The target is a bacterial Crp/Fnr family transcriptional regulator.

Target sequence: MGSTATNSSSDSHQPLSVPDILDTLQRGELWMINARRKNGLILRKPYHVDFAGPGAIIGGLFDKEVVDIIPVGSLSLLRPGQSSERQKAYLIRRQWVKLLKQITDKPIPEQRAQVILNQFENWFDLETAAQLSDETFALLIGVLPQTVRRVRNRVNRSEI

Starting minibinder sequence: MTREEIRRVAEEVIEELSEEIEELARSGVTPFQLSRLLNKLLREIAERIEDPEDAEYGKDLGMEIFEEKYGEQF

Co-folded model of the target and the binder:
């Protein structure tokens, strides 16, 4: 198993690649982010960036605009089986969107950067959060990459 | 079961969970807590309905009723 998504509802033994996953989303296919794994997906769209954490739906009409994706952790995707599973995953997606919006609504860019970095460490783990670039976090919260870099460097410099 | 009977099951389960739902909405919900609550909701509806097709219909109704009553809070 590589760093690509694992499709546990498929007979396939090969994980889907990031380009393959992107293609399925652009065709309007549905997936759920595996709720039992510390994983997620950053979805870049022409004018904004979305995040889908564990349990969230991805795909369908509202993700057809996606132009790029960035996996978080070891991405694991499942097919929704029943209508209630899709409805549940939709509500979970909305909660992830609301959590990100609460961060992006903060008016101070360095505060947004500090909160997103802390939250990703809590939602995932330190190693996974550390591997995401300053630019990726900056896209998520609408700040300059140097703002994220300053916050990360402040933590490192304050090692005392 | 009739559709009306299945709807009453879904409504009953949601009413039984209403305090838990409202507390979660007030306390600042995480996606993890919401997922756990919704799993409980769907399980309790399904447990009260023997026919598999009726149970699936009941779960769909439960999600629709939850969204109608509580969707703006989540």
């Amino acid at each position: 198993m590589g760093s690509t998504a694992t499709n546990s509802s498929s007979d396939s033994h090969q994980p889907l690649s990031v380009p393959d996953i992107l293609d399925t989303l652009q065709r309007g296919e549905l997936w759920m982010i595996n709720a039992r794994r510390k994983n997620g997906l950053i979805l870049r769209k022409p004018y904004h960036v979305d995040f889908a954490g564990p349990g969230a739906i991805i795909g369908g009409l509202f993700d057809k605009e996606v132009v790029d994706i960035i996996p978080v952790g070891s991405l694991s995707l499942l097919r929704p089986g029943q209508s209630s599973e899709r409805q549940k995953a939709y509500l979970i997606r909305r909660q992830w969107v609301k959590l990100l919006k609460q961060i992006t609504d903060k008016p101070i860019p360095e505060q947004r950067a500090q909160v997103i970095l802390n939250q990703f460490e809590n939602w995932f783990d330190l190693e996974t959060a550390a591997q995401l670039s300053d630019e990726t976090f900056a896209l998520l919260i609408g700040v300059l990459p140097q703002t994220v870099r300053r916050v990360r460097n402040r933590v490192n410099r304050s090692e005392i | 079961m009739t559709r009306e009977e299945i709807r009453r099951v879904a409504e009953e389960v949601i009413e039984e969970l209403s305090e838990e739902i409202e507390e979660l909405a007030r306390s600042g919900v995480t996606p993890f807590q919401l997922s756990r609550l919704l799993n409980k909701l769907l399980r309790e509806i399904a447990e009260r309905i023997e026919d598999p097709e009726d149970a699936e219909y009941g779960k769909d109704l439960g999600m629709e009723i939850f969204e109608e009553k509580y969707g703006e809070q989540f």

Every structure and binding outcome described here is a computed prediction, not a measurement.

With P31->Q in place, predicted binding falls sharply. In the starting design, P31 sits on the binder's second helix, nestled against the target's Q95, W96 and L99. The variant has no reliable bound structure, which suggests that a longer, polar side chain suits this largely greasy patch poorly. The starting design remains the incumbent, the best design so far and the base for the next variant.

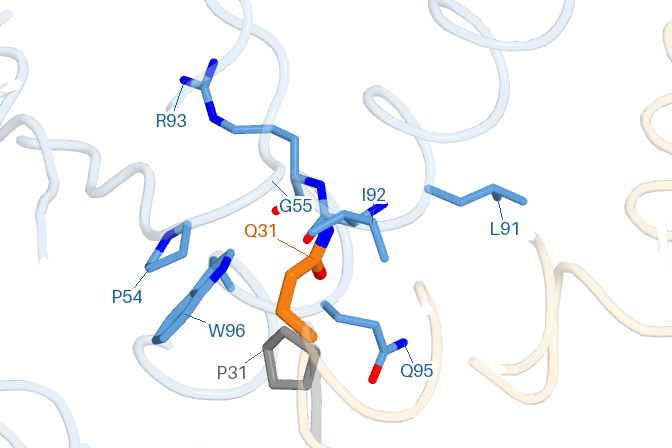
P31->Q overlaid on the earlier pose near target Q95 and W96, with the old side chain in gray, the new one in orange and target residues in blue. In every panel, a dashed line is a polar contact in that particular model; some don't hold up in repeat predictions, and the text doesn't count them.

Due to L34->Q/E67->D, the modelled interaction is badly undermined. The incumbent's L34, on helix 2, rests on target L91, I92 and Q95, while its E67, on helix 3, forms a salt bridge with target R94. One substitution adds polarity and the other shortens an acid's reach. Either could explain why the binder no longer docks convincingly.

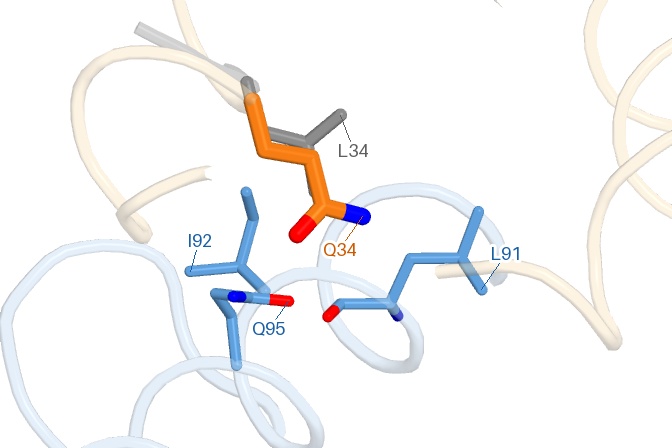
L34->Q beside target L91, I92 and Q95.

The binder with P31->M/F74->Y is predicted to be a much weaker hit than the incumbent, and its placement is uncertain. The binder's terminal F74 normally hydrogen-bonds to target Q95 and K98 through its backbone, which tyrosine could also do. Suspicion therefore leans toward position 31, where being hydrophobic may not be enough.

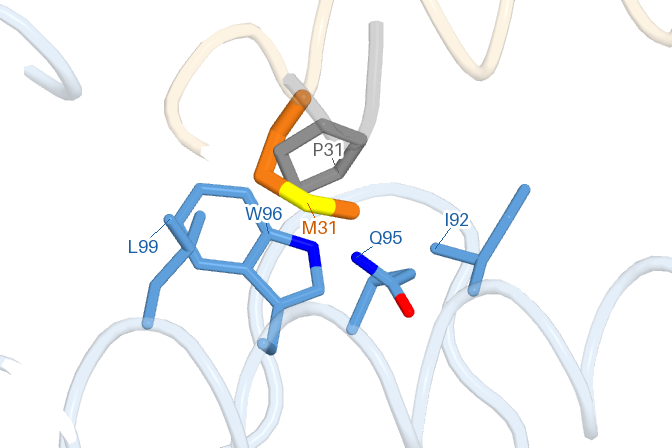
P31->M among target I92, Q95, W96 and L99.

Seemingly, the L38->Q/M63->T variant's predicted affinity is far lower than the incumbent's. Binder L38, on helix 2, lies against target K88 and L91, and binder M63, on helix 3, covers target S84, Q87 and K88. No credible complex emerges with the two polar replacements, perhaps because less nonpolar surface is available to bury.

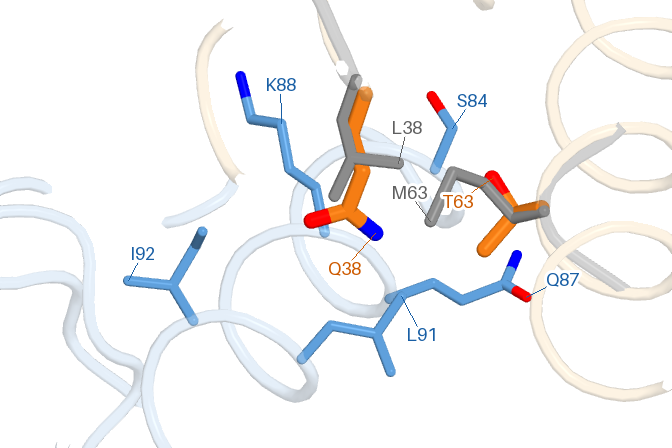
L38->Q/M63->T overlaid on the earlier pose, with target S84, Q87, K88 and L91.

When L34->W is applied, binding is expected to persist nearly unchanged. Tryptophan gives up leucine's contacts with target L91 and I92, but still leans on target Q95 and adds a hydrogen bond to it. The binder's tail adjusts too: its F74 meets target L91, and its Q73 takes over the backbone bond to target K98. These trades appear to cancel, and the incumbent stays.

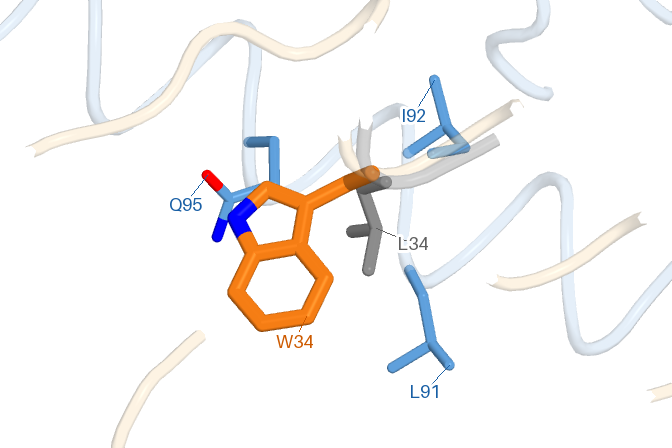
L34->W next to target L91, I92 and Q95.

After G71->D, the binder shows rough parity with the incumbent in computed affinity. Position 71, late in helix 3, keeps its backbone hydrogen bond to target R94 and adds a salt bridge. That arginine already has a partner in binder E67, so a second acid may offer little. The substitution is not kept.

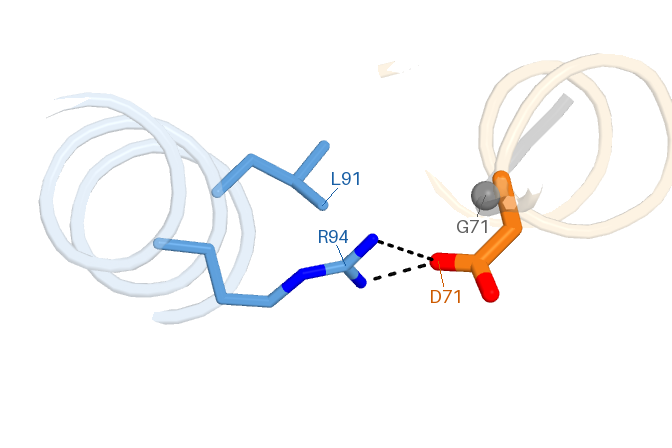
G71->D with target L91 and R94.

With M63->R/F74->I in place, predicted binding drops steeply, leaving no well-defined complex. Arginine brings a positive charge to where methionine lay against target K88, so repulsion is plausible. The binder's tail also loses its aromatic ring, however, and the two effects cannot be separated.

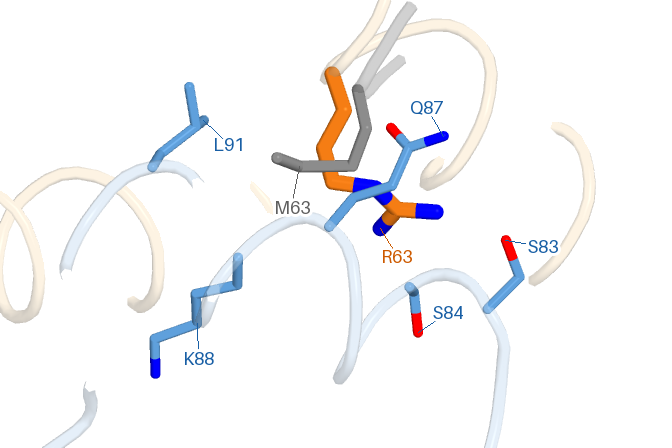
M63->R near target S84, Q87 and K88.

Due to L34->W/M63->Q, the computed interaction is severely weakened, and the binder finds no dependable position. Since L34->W alone is tolerated, M63->Q is the likelier cause. Glutamine is about as long as methionine but polar, suggesting that the contact with target S84, Q87 and K88 depends on hydrophobic character.

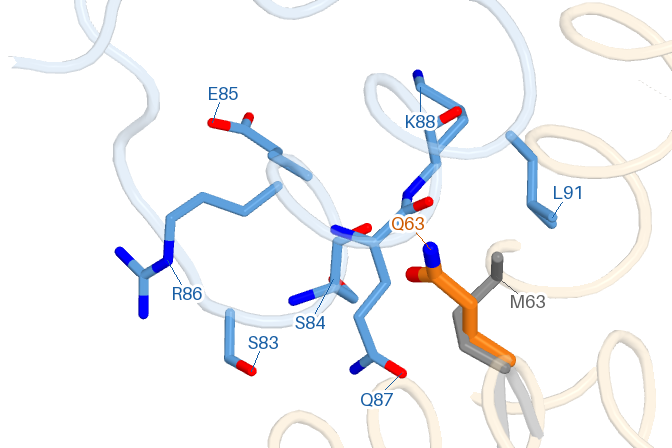
M63->Q superimposed on the earlier pose, beside target S84, Q87 and K88.

The binder with L38->K is a far weaker predicted hit than the incumbent. This lone substitution replaces a leucine lying on target K88 and L91 with a positive charge. There is no trustworthy structure to inspect, but burying one lysine beside another is probably costly.

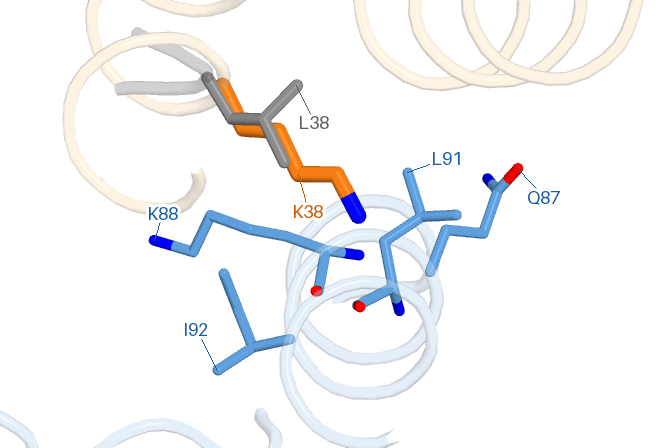
L38->K overlaid on the earlier pose near target K88 and L91.

The P31->E/L38->D variant's modelled affinity appears far lower than the incumbent's, with no clear binding mode. Both helix 2 positions exchange nonpolar contacts for acids, which are expensive to strip of water. Any attraction between binder D38 and target K88 is apparently too little to compensate.

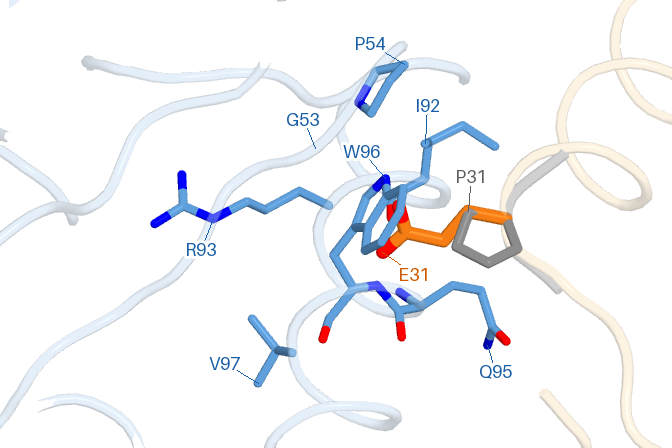
P31->E laid onto the earlier pose, among target P54, I92, Q95 and W96.

When V29->P/F32->W is applied, contact with the target is predicted to strengthen. In the loop before helix 2, binder V29 rested on target Q95, whereas P29 makes a backbone hydrogen bond to it. On the helix, binder W32 retains contact with target P54 and W96 and also reaches W123. A stiffer loop or broader aromatic packing could be responsible. This variant becomes the incumbent.

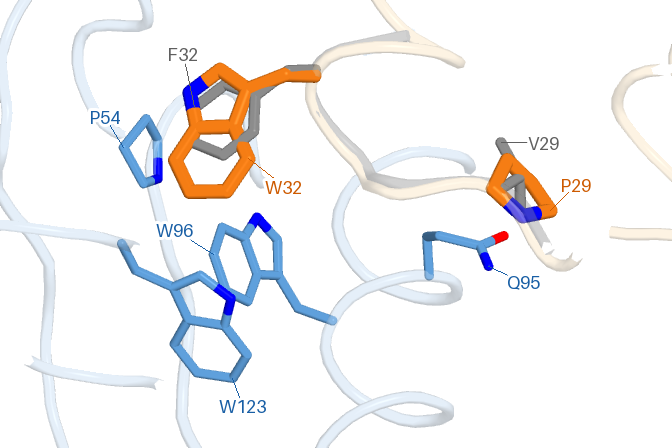
V29->P/F32->W with target P54, Q95, W96 and W123.

After W32->F/S35->Q, the binder shows a predicted gain in affinity over the incumbent. The restored phenylalanine still touches target P54, W96 and W123, so that reach does not require tryptophan. One turn along helix 2, binder S35 only grazed target I92, while the longer Q35 settles against it. Filling that space may help, though neither substitution is tested alone. Both carry forward, along with P29.

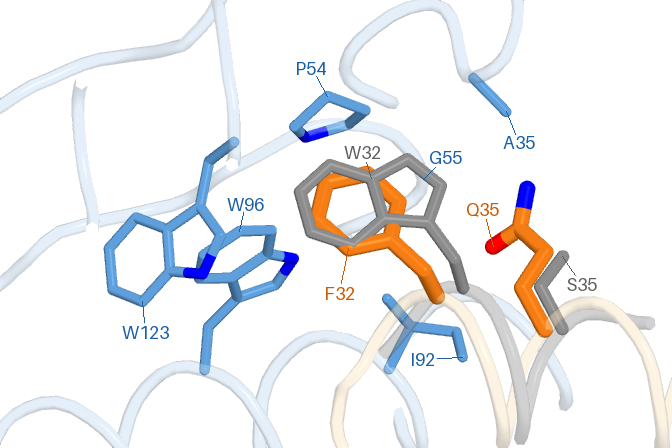
W32->F/S35->Q beside target P54, I92, W96 and W123.

With D60->V/E64->P in place, computed binding falls a long way, and no convincing complex forms. In the incumbent, D60 hydrogen-bonds to the backbone of target S84, and E64 just brushes target Q87. Valine's side chain cannot make that bond, and proline may distort helix 3, so either could be at fault.

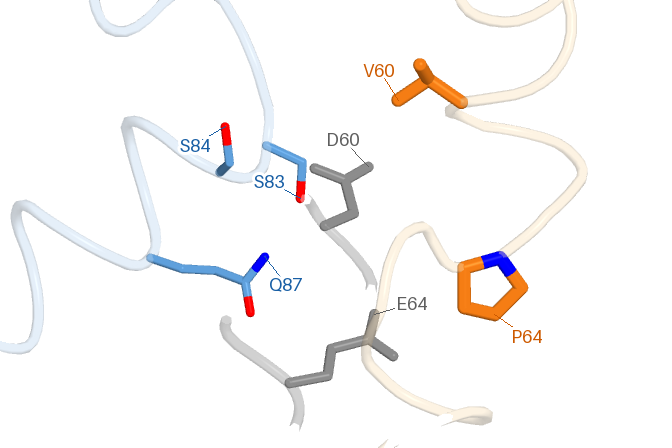
D60->V/E64->P superimposed on the earlier pose, near target S83, S84 and Q87.

Due to Q35->F, the predicted interaction is undermined. The ring keeps the contact with target I92 and adds others with target A35, G55 and K88, so the contacts alone do not explain the loss. A bulky, rigid group may fit here less comfortably than flexible glutamine, which stays.

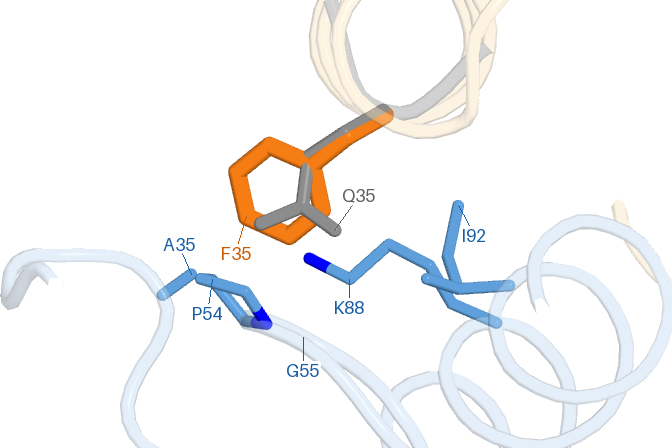
Q35->F among target A35, G55, K88 and I92.

The binder with N39->D is predicted to be a stronger hit than the incumbent. On helix 2, asparagine's hydrogen bond to target K88 becomes a salt bridge, and binder Q35 now also touches target A35. Aspartate has nearly the same shape as asparagine, so it probably adds charge attraction without upsetting the fit. This is the new incumbent.

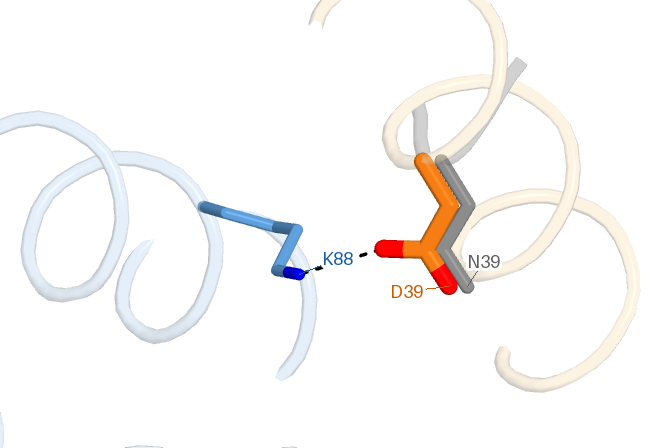
N39->D facing target K88.

Seemingly, the P31->I/D39->E variant's computed affinity is much lower than the incumbent's, and its docking is unresolved. Glutamate keeps the charge facing target K88 but extends it farther, while isoleucine puts a branched side chain beside target Q95, W96 and L99. Either may matter, although the result echoes the earlier replacements of binder P31.

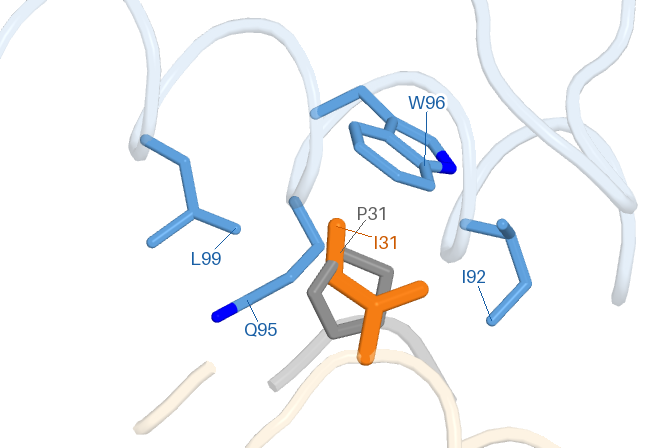
P31->I next to target I92, Q95, W96 and L99.

When D39->S/E67->S is applied, contact with the target is expected to weaken greatly. Short, neutral serines remove the salt bridges to target K88 and R94 together, and the binder cannot be placed with confidence. Losing charge pairing on both helices is a plausible cause, but each substitution's share is unknown.

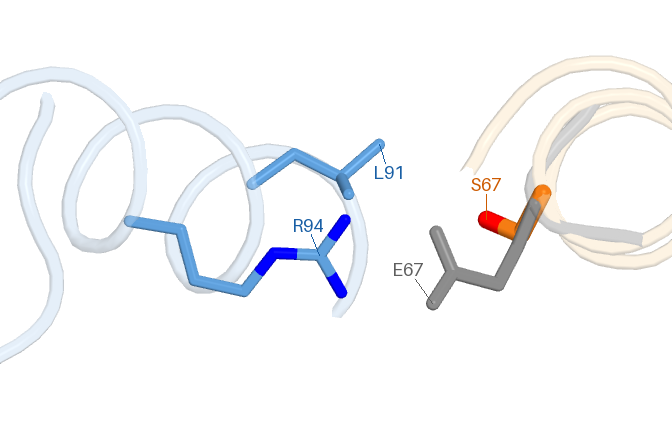
E67->S overlaid on the earlier pose, with target L91 and R94.

After L42->I/E67->K, the binder shows approximate parity with the incumbent in predicted affinity. On helix 2, binder L42 sat against target S84, while I42 only skims S84 and K88. Binder K67 loses the bridge to target R94, instead hydrogen-bonding to target Q87 and lying along L91. Elsewhere, binder E56 and K59 gain hydrogen bonds to target Q82, and the backbone bond to target Q95 passes from binder P29 to F74. The R94 bridge thus seems replaceable when other contacts form. The incumbent is retained.

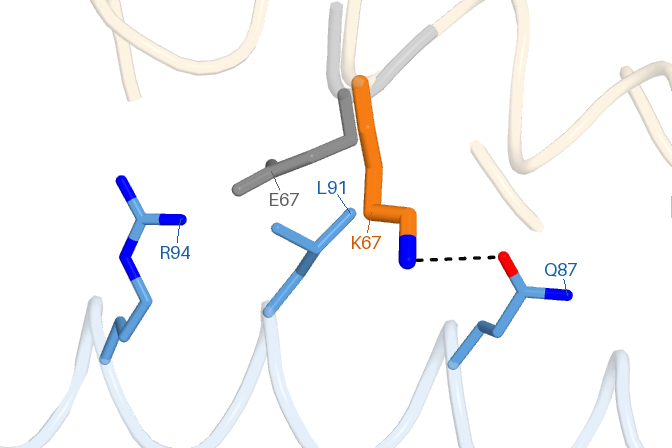
E67->K near target Q87, L91 and R94.

With D60->P/F74->W in place, modelled binding falls. Binder P60 touches target S83 and S84 and makes a backbone hydrogen bond to Q87, but lacks aspartate's bond to the S84 backbone. Binder W74 preserves the tail's backbone bond to target K98. That points tentatively to position 60, through the lost bond or strain in helix 3. Neither substitution is kept.

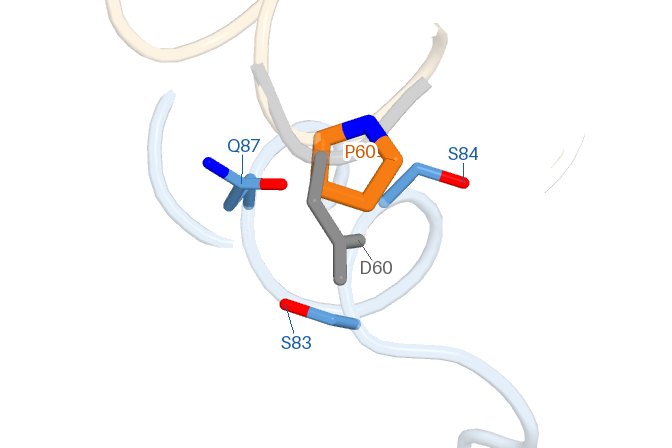
D60->P beside target S83, S84 and Q87.

The best design overall is V29->P/S35->Q/N39->D, which is predicted to bind far better than the start and has a confidently modelled interface.

Final sequence: MTREEIRRVAEEVIEELSEEIEELARSGPTPFQLQRLLDKLLREIAERIEDPEDAEYGKDLGMEIFEEKYGEQF

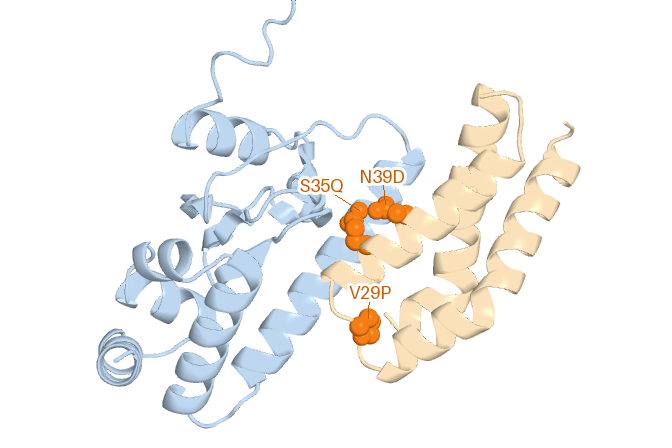
The final complex, with the target in pale blue, the binder in pale orange and side chains that differ from the start as orange spheres.

The predictions favor a binder that lays a nonpolar face along the target's helical stretch from S84 to L99. Binder P31, L34, L38, M63 and F66 supply that face, with an aromatic residue at position 32 meeting target P54, W96 and W123. The best-supported choices are compact proline at 31, leucine at 38 and methionine at 63, while position 34 also accepts tryptophan.

Around that core, they favor a binder with aspartate at 39 to pair with target K88, glutamine at 35 to reach target I92 and A35, and aspartate at 60 to bond to the target's S84 backbone. Proline at 29 belongs to the favored combination, though its effect is never isolated. Near target R94 there seems to be more freedom, and an extra acid brings no clear gain. The things to avoid are polar or charged residues in the core, a bulky ring at 35 and, more tentatively, prolines within helix 3 or the loss of both salt bridges at once.